A phenylalanine and a nearby methionine make a greasy spot on an otherwise highly charged face of an ankyrin repeat protein from Moumouvirus. That face is our target, and we approach it with an 86-residue minibinder built from three helices.

Target sequence: MEEYIITPQFLNEIFNNNDTNKFYKLIISKIDRCDFDNILTWCKKYDNTNFNNILFDAFNNKDILIGNNILNHCVKISYQKLIEFMIEHVLNSKQCLRLFHYCCDYGNIEPIKLLLKRGIDINHENCKIFDIACRNQNPEILKLLLDHGLHIDYNNDNIKSGITFIIRMKNIGIIKLFLSYGIDFSFLNKISQKERITREEEIINILQDHGVYMSKIYKLLF

Starting binder: SLRMILLLLMLANGEKITEEDVKDAREEFKEEKREFREKMRNLKKEFDEEGDDEGYRHRAKRYRKDFKKLEKDFKKEIKILRKELQ

A model of the two together, with the target as the first chain:
Amino acid sequence: MEEYIITPQFLNEIFNNNDTNKFYKLIISKIDRCDFDNILTWCKKYDNTNFNNILFDAFNNKDILIGNNILNHCVKISYQKLIEFMIEHVLNSKQCLRLFHYCCDYGNIEPIKLLLKRGIDINHENCKIFDIACRNQNPEILKLLLDHGLHIDYNNDNIKSGITFIIRMKNIGIIKLFLSYGIDFSFLNKISQKERITREEEIINILQDHGVYMSKIYKLLF
Amino acid sequence: SLRMILLLLMLANGEKITEEDVKDAREEFKEEKREFREKMRNLKKEFDEEGDDEGYRHRAKRYRKDFKKLEKDFKKEIKILRKELQ
């Protein structure tokens, strides 16, 4: 059973009194995950050098075990200083790949740039990250992936799923982005044999006439 | 559904559709709904193995929101197709 009742007042007292020993004992104790997430959120807001050093060193020394929930929360709250420290000093390659997935989930682009600079394999897990980024509908992340050698294989389920999702959501900006990188939508012709007659026009041709077609479809639907 | 998008483009070009086209679009959406349910089960299994319930909730919420939009759009599109069949 935990002996701490972790409230904003409790955290305020530790930080206002500069009680670094109590802070260290707190962060290495067995705390409920929700309470630890709150501590991280508070540490980011307080942004004190002494407490940052204690927290970051505790991760580096493995006094705190790094679970996926901690990675997810750090990305969710954009705790950039801790994320950068963990990428540089703490995380192994598997954890960096997991962090990369979370960054795509939340649209947190700055850690993605750092991970790409350090040579992370964006094609891992059969380019799963492409489908995740498409579902986030973030054109900057998609541009970064395309610029860093994402392997576009039209037989790859994650590639097909991501592109198909963007089209279904009618995201014109991302469709234009894909076209500017030479992405070929002709794989869509294999989805239905009944549609071959209407598929004389590639998706590119449909989008080049897009103002006309999408304008008509838009008026019909909206 | 990609079949639905193509049917709407056919109408925009003045091409005729049939009752069978509408039936096929409905069947395709039923299959997409089954595939979505399987995707959600696989997603939960994946995050359970990683011990990451918050990550699951975040991604699942997005996937459900997206599918609800696709379902709403499909219902509107079906109305358009049925009106054209008259």

Every structure and every change in binding described here comes from computation, with nothing measured at the bench. Each variant changes the template, meaning the best binder so far, and is compared with it.

## Variant 1: E54Q+R59F

Both positions lie in the binder's third helix. Glu54 forms a salt bridge with the target's Lys76, close to its like-charged Asp37. Arg59 pairs with target Asp105 and rests on Ile132, but sits near the positive Arg98 and Lys128. What happens when both binder residues lose their charge?

Prediction: The modelled interaction gets much weaker, and the binder has no reliable placement. Losing two salt bridges may outweigh any relief from repulsion, though the pair cannot tell us which change matters.

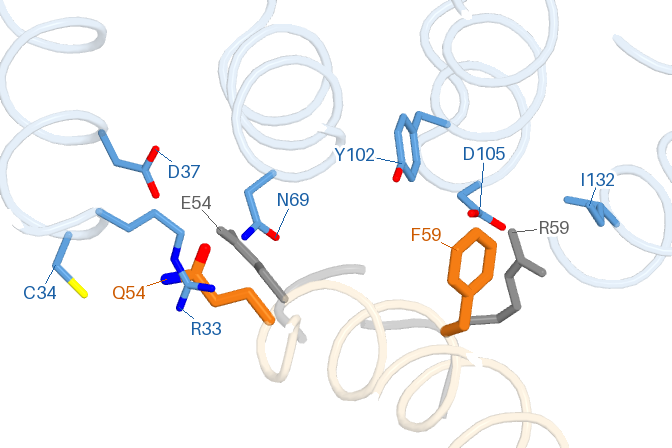
E54Q+R59F laid onto the template's pose near target Asp37, Asp105 and Ile132, with old side chains in gray, new ones in orange and target residues in blue. Each close-up shows one of several predicted models, with close polar atoms joined by dashes; a bond that most other predictions lack is treated as absent in the text.

## Variant 2: R59H+D73Q

Here histidine replaces the arginine that reaches target Asp105. Further along the third helix, Asp73 gives up the charge that pairs it with target Lys170. Can these polar replacements do the same jobs?

Prediction: This is expected to be a far weaker binder, again without a dependable pose. Histidine is shorter than arginine and mostly neutral, while glutamine is uncharged, so both salt bridges are probably lost.

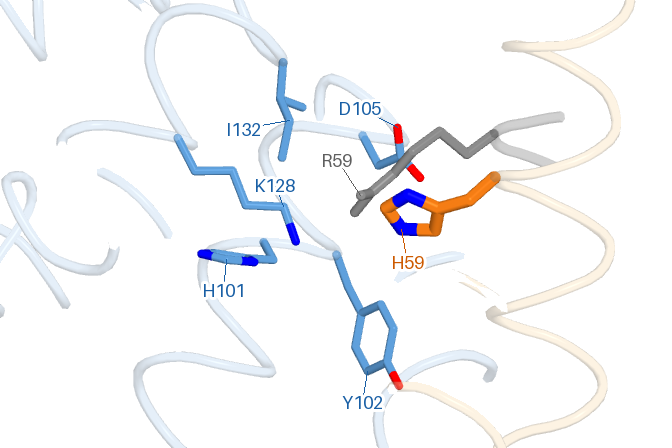
R59H beside target His101, Asp105 and Ile132.

## Variant 3: R3G

Arg3, near the start of the first helix, only brushes the target's Ser192, Lys194 and Glu195. What does removing its side chain do?

Prediction: The change is predicted to be harmless, with no gain either, so the template stays. Gly3 grazes target Arg196. The arginine's fleeting contacts apparently contribute little.

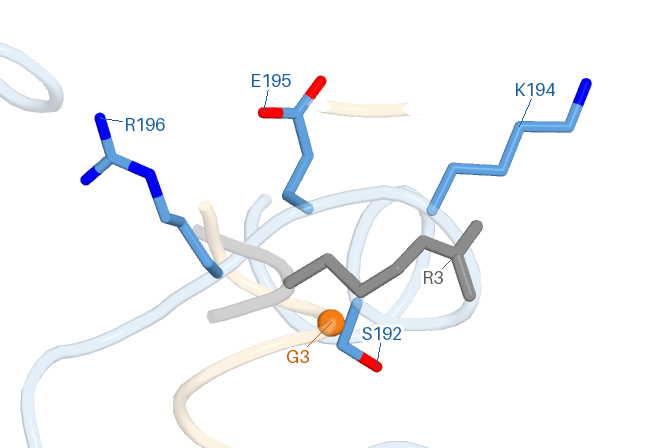
R3G near target Ser192, Lys194, Glu195 and Arg196.

## Variant 4: I80Q

Toward the end of the third helix, Ile80 makes faint contact with target Leu220. Does a polar side chain here make a difference?

Prediction: The modelled interface is essentially unchanged, and Ile80 stays. Gln80 finds no lasting partner, but there seems to be little packing to lose in this template.

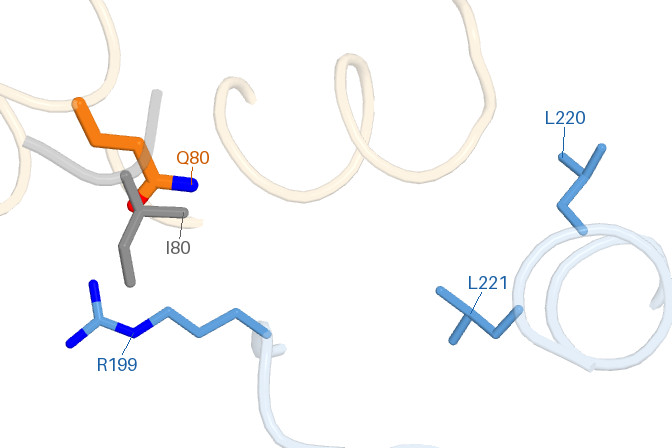
I80Q near target Leu220 and Leu221.

## Variant 5: R59Y

This time Arg59 changes alone. Tyrosine offers a ring that could cover target Ile132 and a hydroxyl that could bond to Asp105. Is that a fair trade for arginine's contacts with both?

Prediction: The swap is expected to hurt badly, leaving no trustworthy pose. Changing this position is enough by itself to upset the model, probably because Asp105 loses its positive partner.

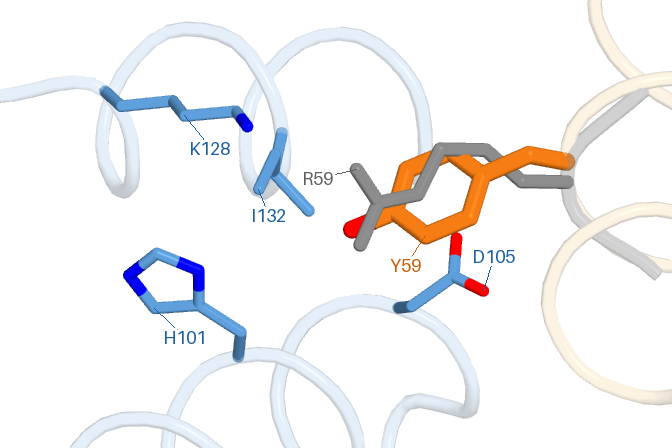
R59Y among target His101, Asp105, Lys128 and Ile132.

## Variant 6: R3K+D66T

Arg3, loosely placed by target residues Ser192, Lys194 and Glu195, becomes lysine. In the third helix, Asp66 lies against target Phe165 and becomes threonine. How do the two fare together?

Prediction: The modelled interaction gets stronger, and this becomes the template. Thr66 touches both Phe165 and Met169 on the target, a plausible home for its methyl group. Yet Lys3 sits near the target's positive Arg199, and binder Glu15 approaches its negative Glu202. These mixed contacts do not clearly explain the gain, and neither change can claim it alone.

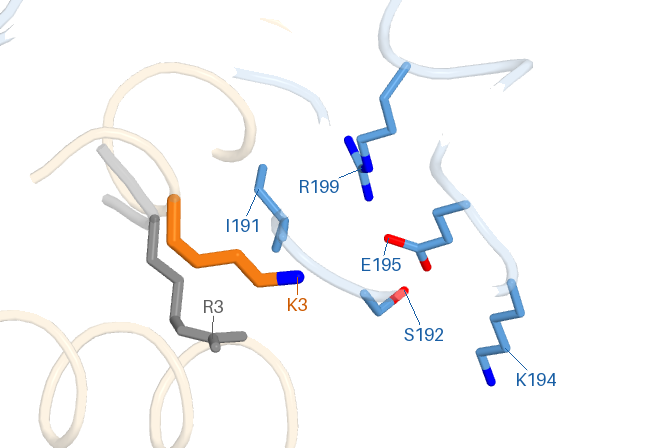
R3K near target Lys194, Glu195 and Arg199.

## Variant 7: G51D+L70M

Gly51, in the loop between the second and third helices, lightly touches target Asn69. Leu70, in the third helix, nestles against target Arg168 and Met169. What comes of adding a charge to the loop and a more flexible chain to the helix?

Prediction: The pair is predicted to be harmful, and the binder's placement becomes uncertain. The loop may need glycine's backbone freedom, or methionine may fit less snugly than leucine.

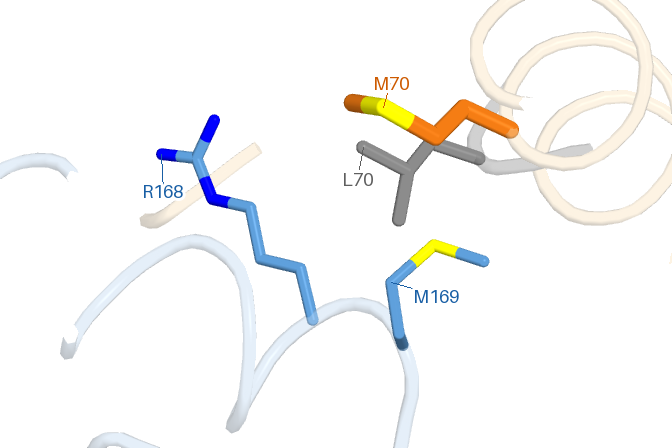
L70M against target Arg168 and Met169.

## Variant 8: L2E+D53F

At the tip of the first helix, Leu2 lies against the target's Thr164, Ile167 and Leu188. Asp53, at the start of the third, forms a salt bridge with target Arg33. What if the greasy position turns charged and the charged one greasy?

Prediction: The modelled interface deteriorates sharply, with no convincing pose. Either change could be responsible, since glutamate is a poor match for a hydrophobic patch and phenylalanine cannot keep a salt bridge.

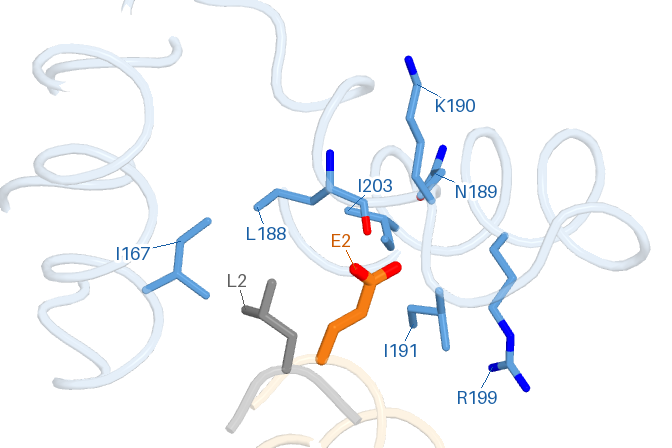
L2E laid onto the template's pose, near target Ile167, Leu188 and Ile191.

## Variant 9: K39Y

Lys39, in the second helix, pairs with target Asp131 while lying against the like-charged Arg135. How does tyrosine compare in that spot?

Prediction: It is expected to help greatly, and Tyr39 joins the template. The tyrosine hydrogen-bonds to both Asp131 and Arg135 and packs against the arginine. A neutral ring with a hydroxyl likely suits this mixed-charge spot because it can engage both partners without repelling either. Elsewhere, binder Glu35 gains a salt bridge to target Arg168, and two like-charge encounters disappear: binder Glu15 with target Glu202, and binder Arg59 with target Lys128.

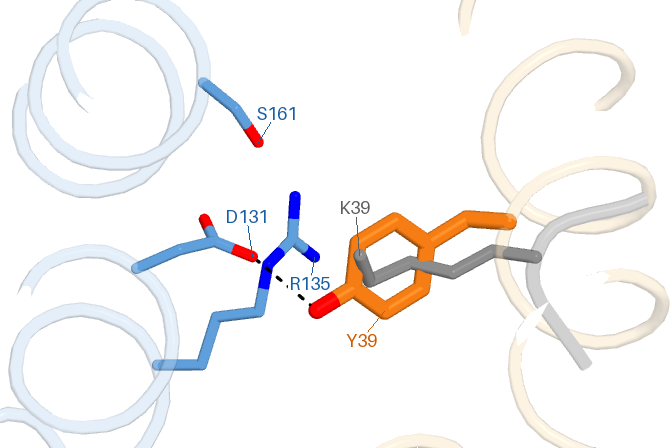
K39Y beside target Asp131, Arg135 and Ser161.

## Variant 10: L2W

Leu2 now rests on the target's Ile167 and Leu188. Tryptophan keeps the position hydrophobic and makes it much larger. How does the patch respond?

Prediction: This variant is expected to be a weaker binder. Trp2 keeps Ile167 and reaches target Ile191, Ile197 and Ile203, but leaves Leu188, and the binder shifts. The ring may fit only by moving the binder away from a better overall position.

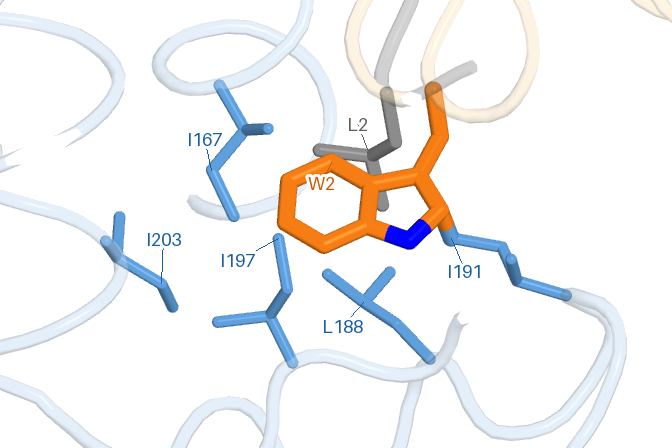
L2W among target Ile167, Leu188, Ile191, Ile197 and Ile203.

## Variant 11: Y39V+E50R

Tyr39 hydrogen-bonds to target Asp131 and Arg135, while Glu50, at the end of the same helix, pairs with target Arg98. What follows from shrinking one and reversing the other's charge?

Prediction: The modelled interaction gets far weaker. Val39 hardly reaches Arg135 and makes neither hydrogen bond. Arg50 has a backbone hydrogen bond to target Asn68 and lies against Arg98, but brings positive charge close to both Arg98 and Lys128. Lost bonds and new repulsion probably both contribute.

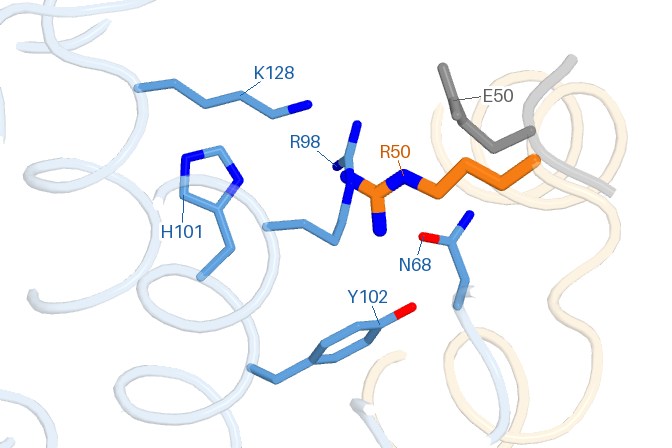
E50R near target Asn68, Arg98 and Lys128.

## Variant 12: L70V

In this template, Leu70 leans on target Met169. Valine is also hydrophobic, but one carbon smaller. Does that carbon matter?

Prediction: The change is predicted to be very harmful. Val70 only skims Met169, and valine is also less comfortable in a helix. Taken with the earlier paired methionine change, this suggests that leucine's particular shape matters beyond its greasiness.

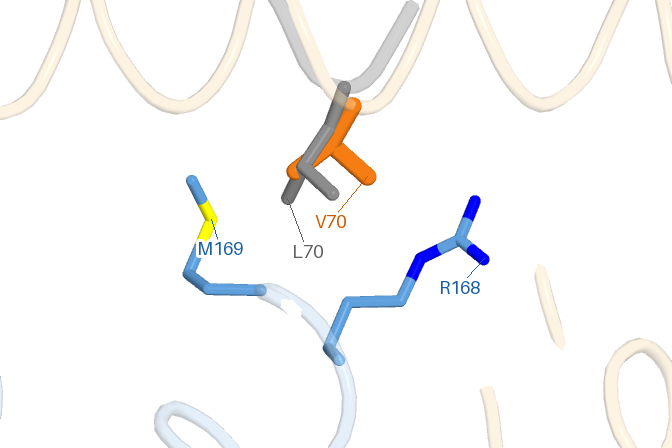
L70V beside target Arg168 and Met169.

## Variant 13: R59G

Arg59 still pairs with target Asp105 and covers Ile132. With Tyr39 now in place, what happens if glycine replaces it?

Prediction: The modelled interface deteriorates severely, and no clear pose emerges. Glycine offers neither charge nor packing and may loosen the helix. Since removing the side chain also hurts, bulk alone seems unlikely to explain the results with aromatic rings.

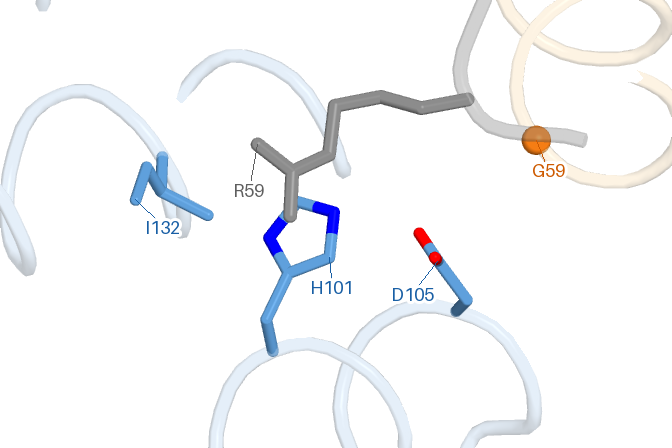
R59G near target His101, Asp105 and Ile132.

## Variant 14: T66D

Thr66 sits against target Phe165 and Met169. What happens when it returns to the original aspartate?

Prediction: The modelled interaction gets stronger, so Asp66 is carried forward. It touches the same two residues, and binder Arg62 gains packing against target Asn136. The contacts do not show why an acid is preferred beside this greasy spot. The result also cautions against crediting threonine for variant 6, although the template has changed since then.

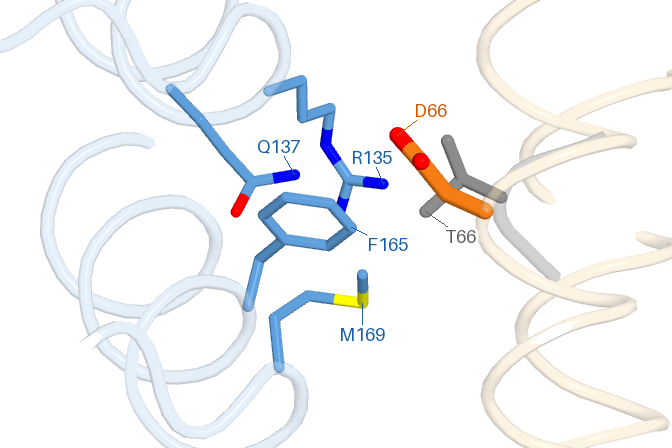
T66D with target Arg135, Gln137, Phe165 and Met169.

## Variant 15: L9A+R62K

Leu9, in the first helix, contacts target Ile206 and Tyr213. Arg62, in the third, lies against target Asn136 and hydrogen-bonds to it, including to its backbone. What is the effect of trimming both?

Prediction: The result is expected to be a stronger binder and becomes the template. Ala9 keeps only Ile206, and Lys62 touches Asn136 without the hydrogen bonds. Smaller side chains might let the helices settle more comfortably, but the contacts do not account for the gain or reveal which change provides it.

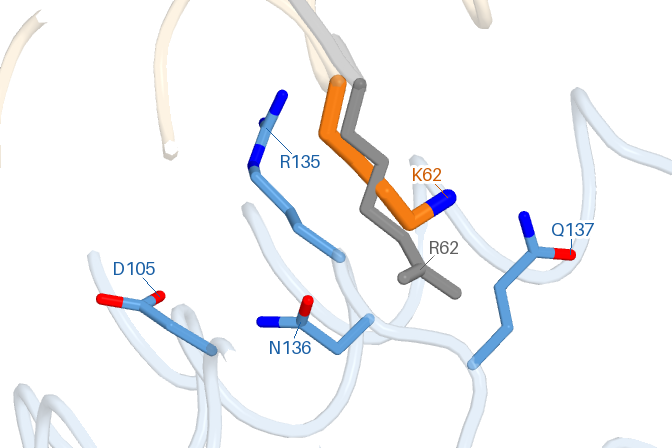
R62K near target Arg135, Asn136 and Gln137.

## Variant 16: R59Q

Glutamine is fairly long, polar and at ease in a helix. Can it stand in for Arg59 against target Asp105 and Ile132?

Prediction: It is expected to hurt a great deal. Gln59 touches Asp105 without a salt bridge and loses Ile132. The binder shifts, its His58 trades a hydrogen bond to the backbone of Asp105 for one to the side chain, and its Ile80 leaves target Leu221. All five replacements at position 59 lack arginine's combination of reach and positive charge, the likeliest common explanation.

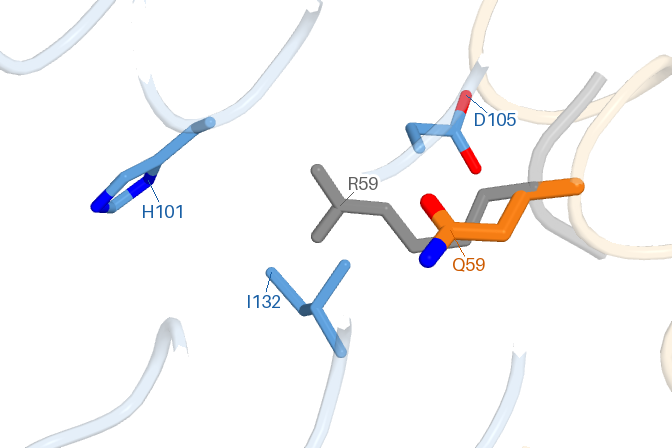
R59Q beside target His101, Asp105 and Ile132.

## Variant 17: S1K+L6K

Ser1, the binder's first residue, just grazes target Arg168, and Leu6 in the first helix rests on target Ile197. How do two lysines fare here?

Prediction: The modelled interaction gets weaker. Lys1 touches target Thr164, but Lys6 holds no steady contact. Binder Ile5 also leaves target Lys170, and binder Glu35 loses its salt bridge to target Arg168. Giving up a hydrophobic contact is a plausible cause, though the two changes are not separated.

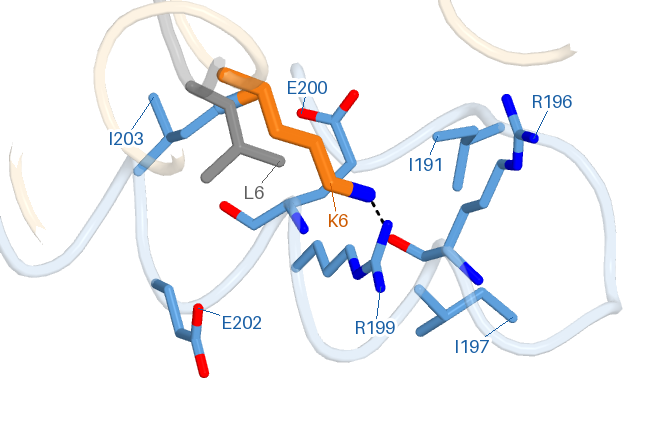
L6K near target Ile191, Ile197 and Ile203.

## Variant 18: E50Y+Y63F

Glu50 pairs with target Arg98 and bonds through its backbone to target Asn68. Tyr63, in the third helix, lies on target Arg135. What happens if position 50 gains a ring and position 63 loses its hydroxyl?

Prediction: The modelled interface deteriorates. Tyr50 keeps the Asn68 bond and meets Arg98 with a hydrogen bond in place of the salt bridge, while Phe63 still covers Arg135. The binder shifts, however: its Tyr39 loses the hydrogen bonds to target Asp131 and Arg135, and its Asp52 stops packing on Asn68. The cost may lie in those indirect losses, which either change could trigger.

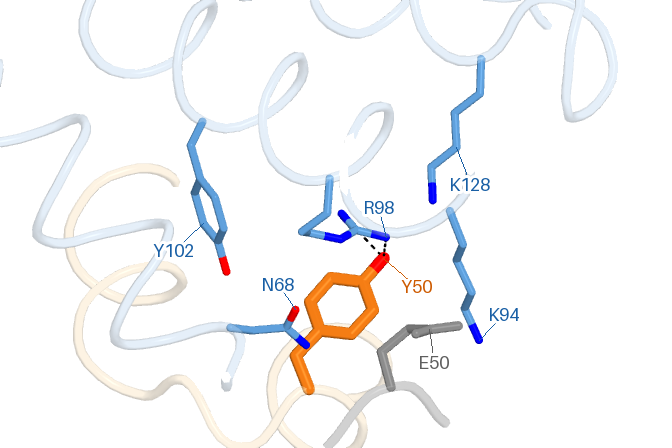
E50Y near target Asn68, Arg98 and Tyr102.

## What this target wants

The best design is variant 15, which differs from the start by R3K+L9A+K39Y+R62K. It is expected to be a much stronger binder, and its interface is modelled with confidence.

Final binder: SLKMILLLAMLANGEKITEEDVKDAREEFKEEKREFREYMRNLKKEFDEEGDDEGYRHRAKKYRKDFKKLEKDFKKEIKILRKELQ

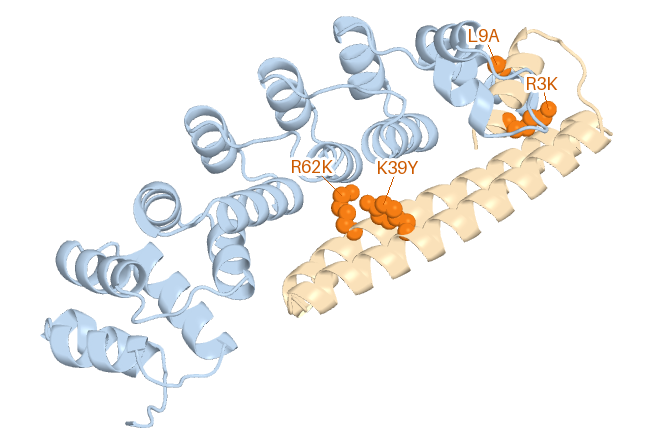
The final complex, with the target in pale blue, the binder in pale orange and side chains that differ from the start as orange spheres.

The predictions favor three features most clearly, each backed by a single change: arginine at binder position 59 to reach target Asp105 and Ile132, tyrosine at 39 to engage target Asp131 and Arg135, and leucine at 70 against target Met169. They also prefer leucine to tryptophan at position 2, by target Ile167 and Leu188, and aspartate to threonine at 66.

Paired changes give softer support for keeping Leu6 on target Ile197 and Glu50 opposite target Arg98. The final model has further salt bridges, from binder Glu32 and Glu35 to target Arg168, Glu46 to Lys128, Glu77 to Lys170 and Lys3 to Glu195. Ala9 and Lys62 are favored as a pair, while positions 3 and 80 look tolerant in the starting design.

The models argue against neutralizing position 59, shortening 70 or adding bulk at 2 and, more tentatively, against putting charges on the hydrophobic patches or a positive residue beside target Arg98. Extra contacts are no guarantee of a predicted gain, especially when they move the binder off the ones it already has.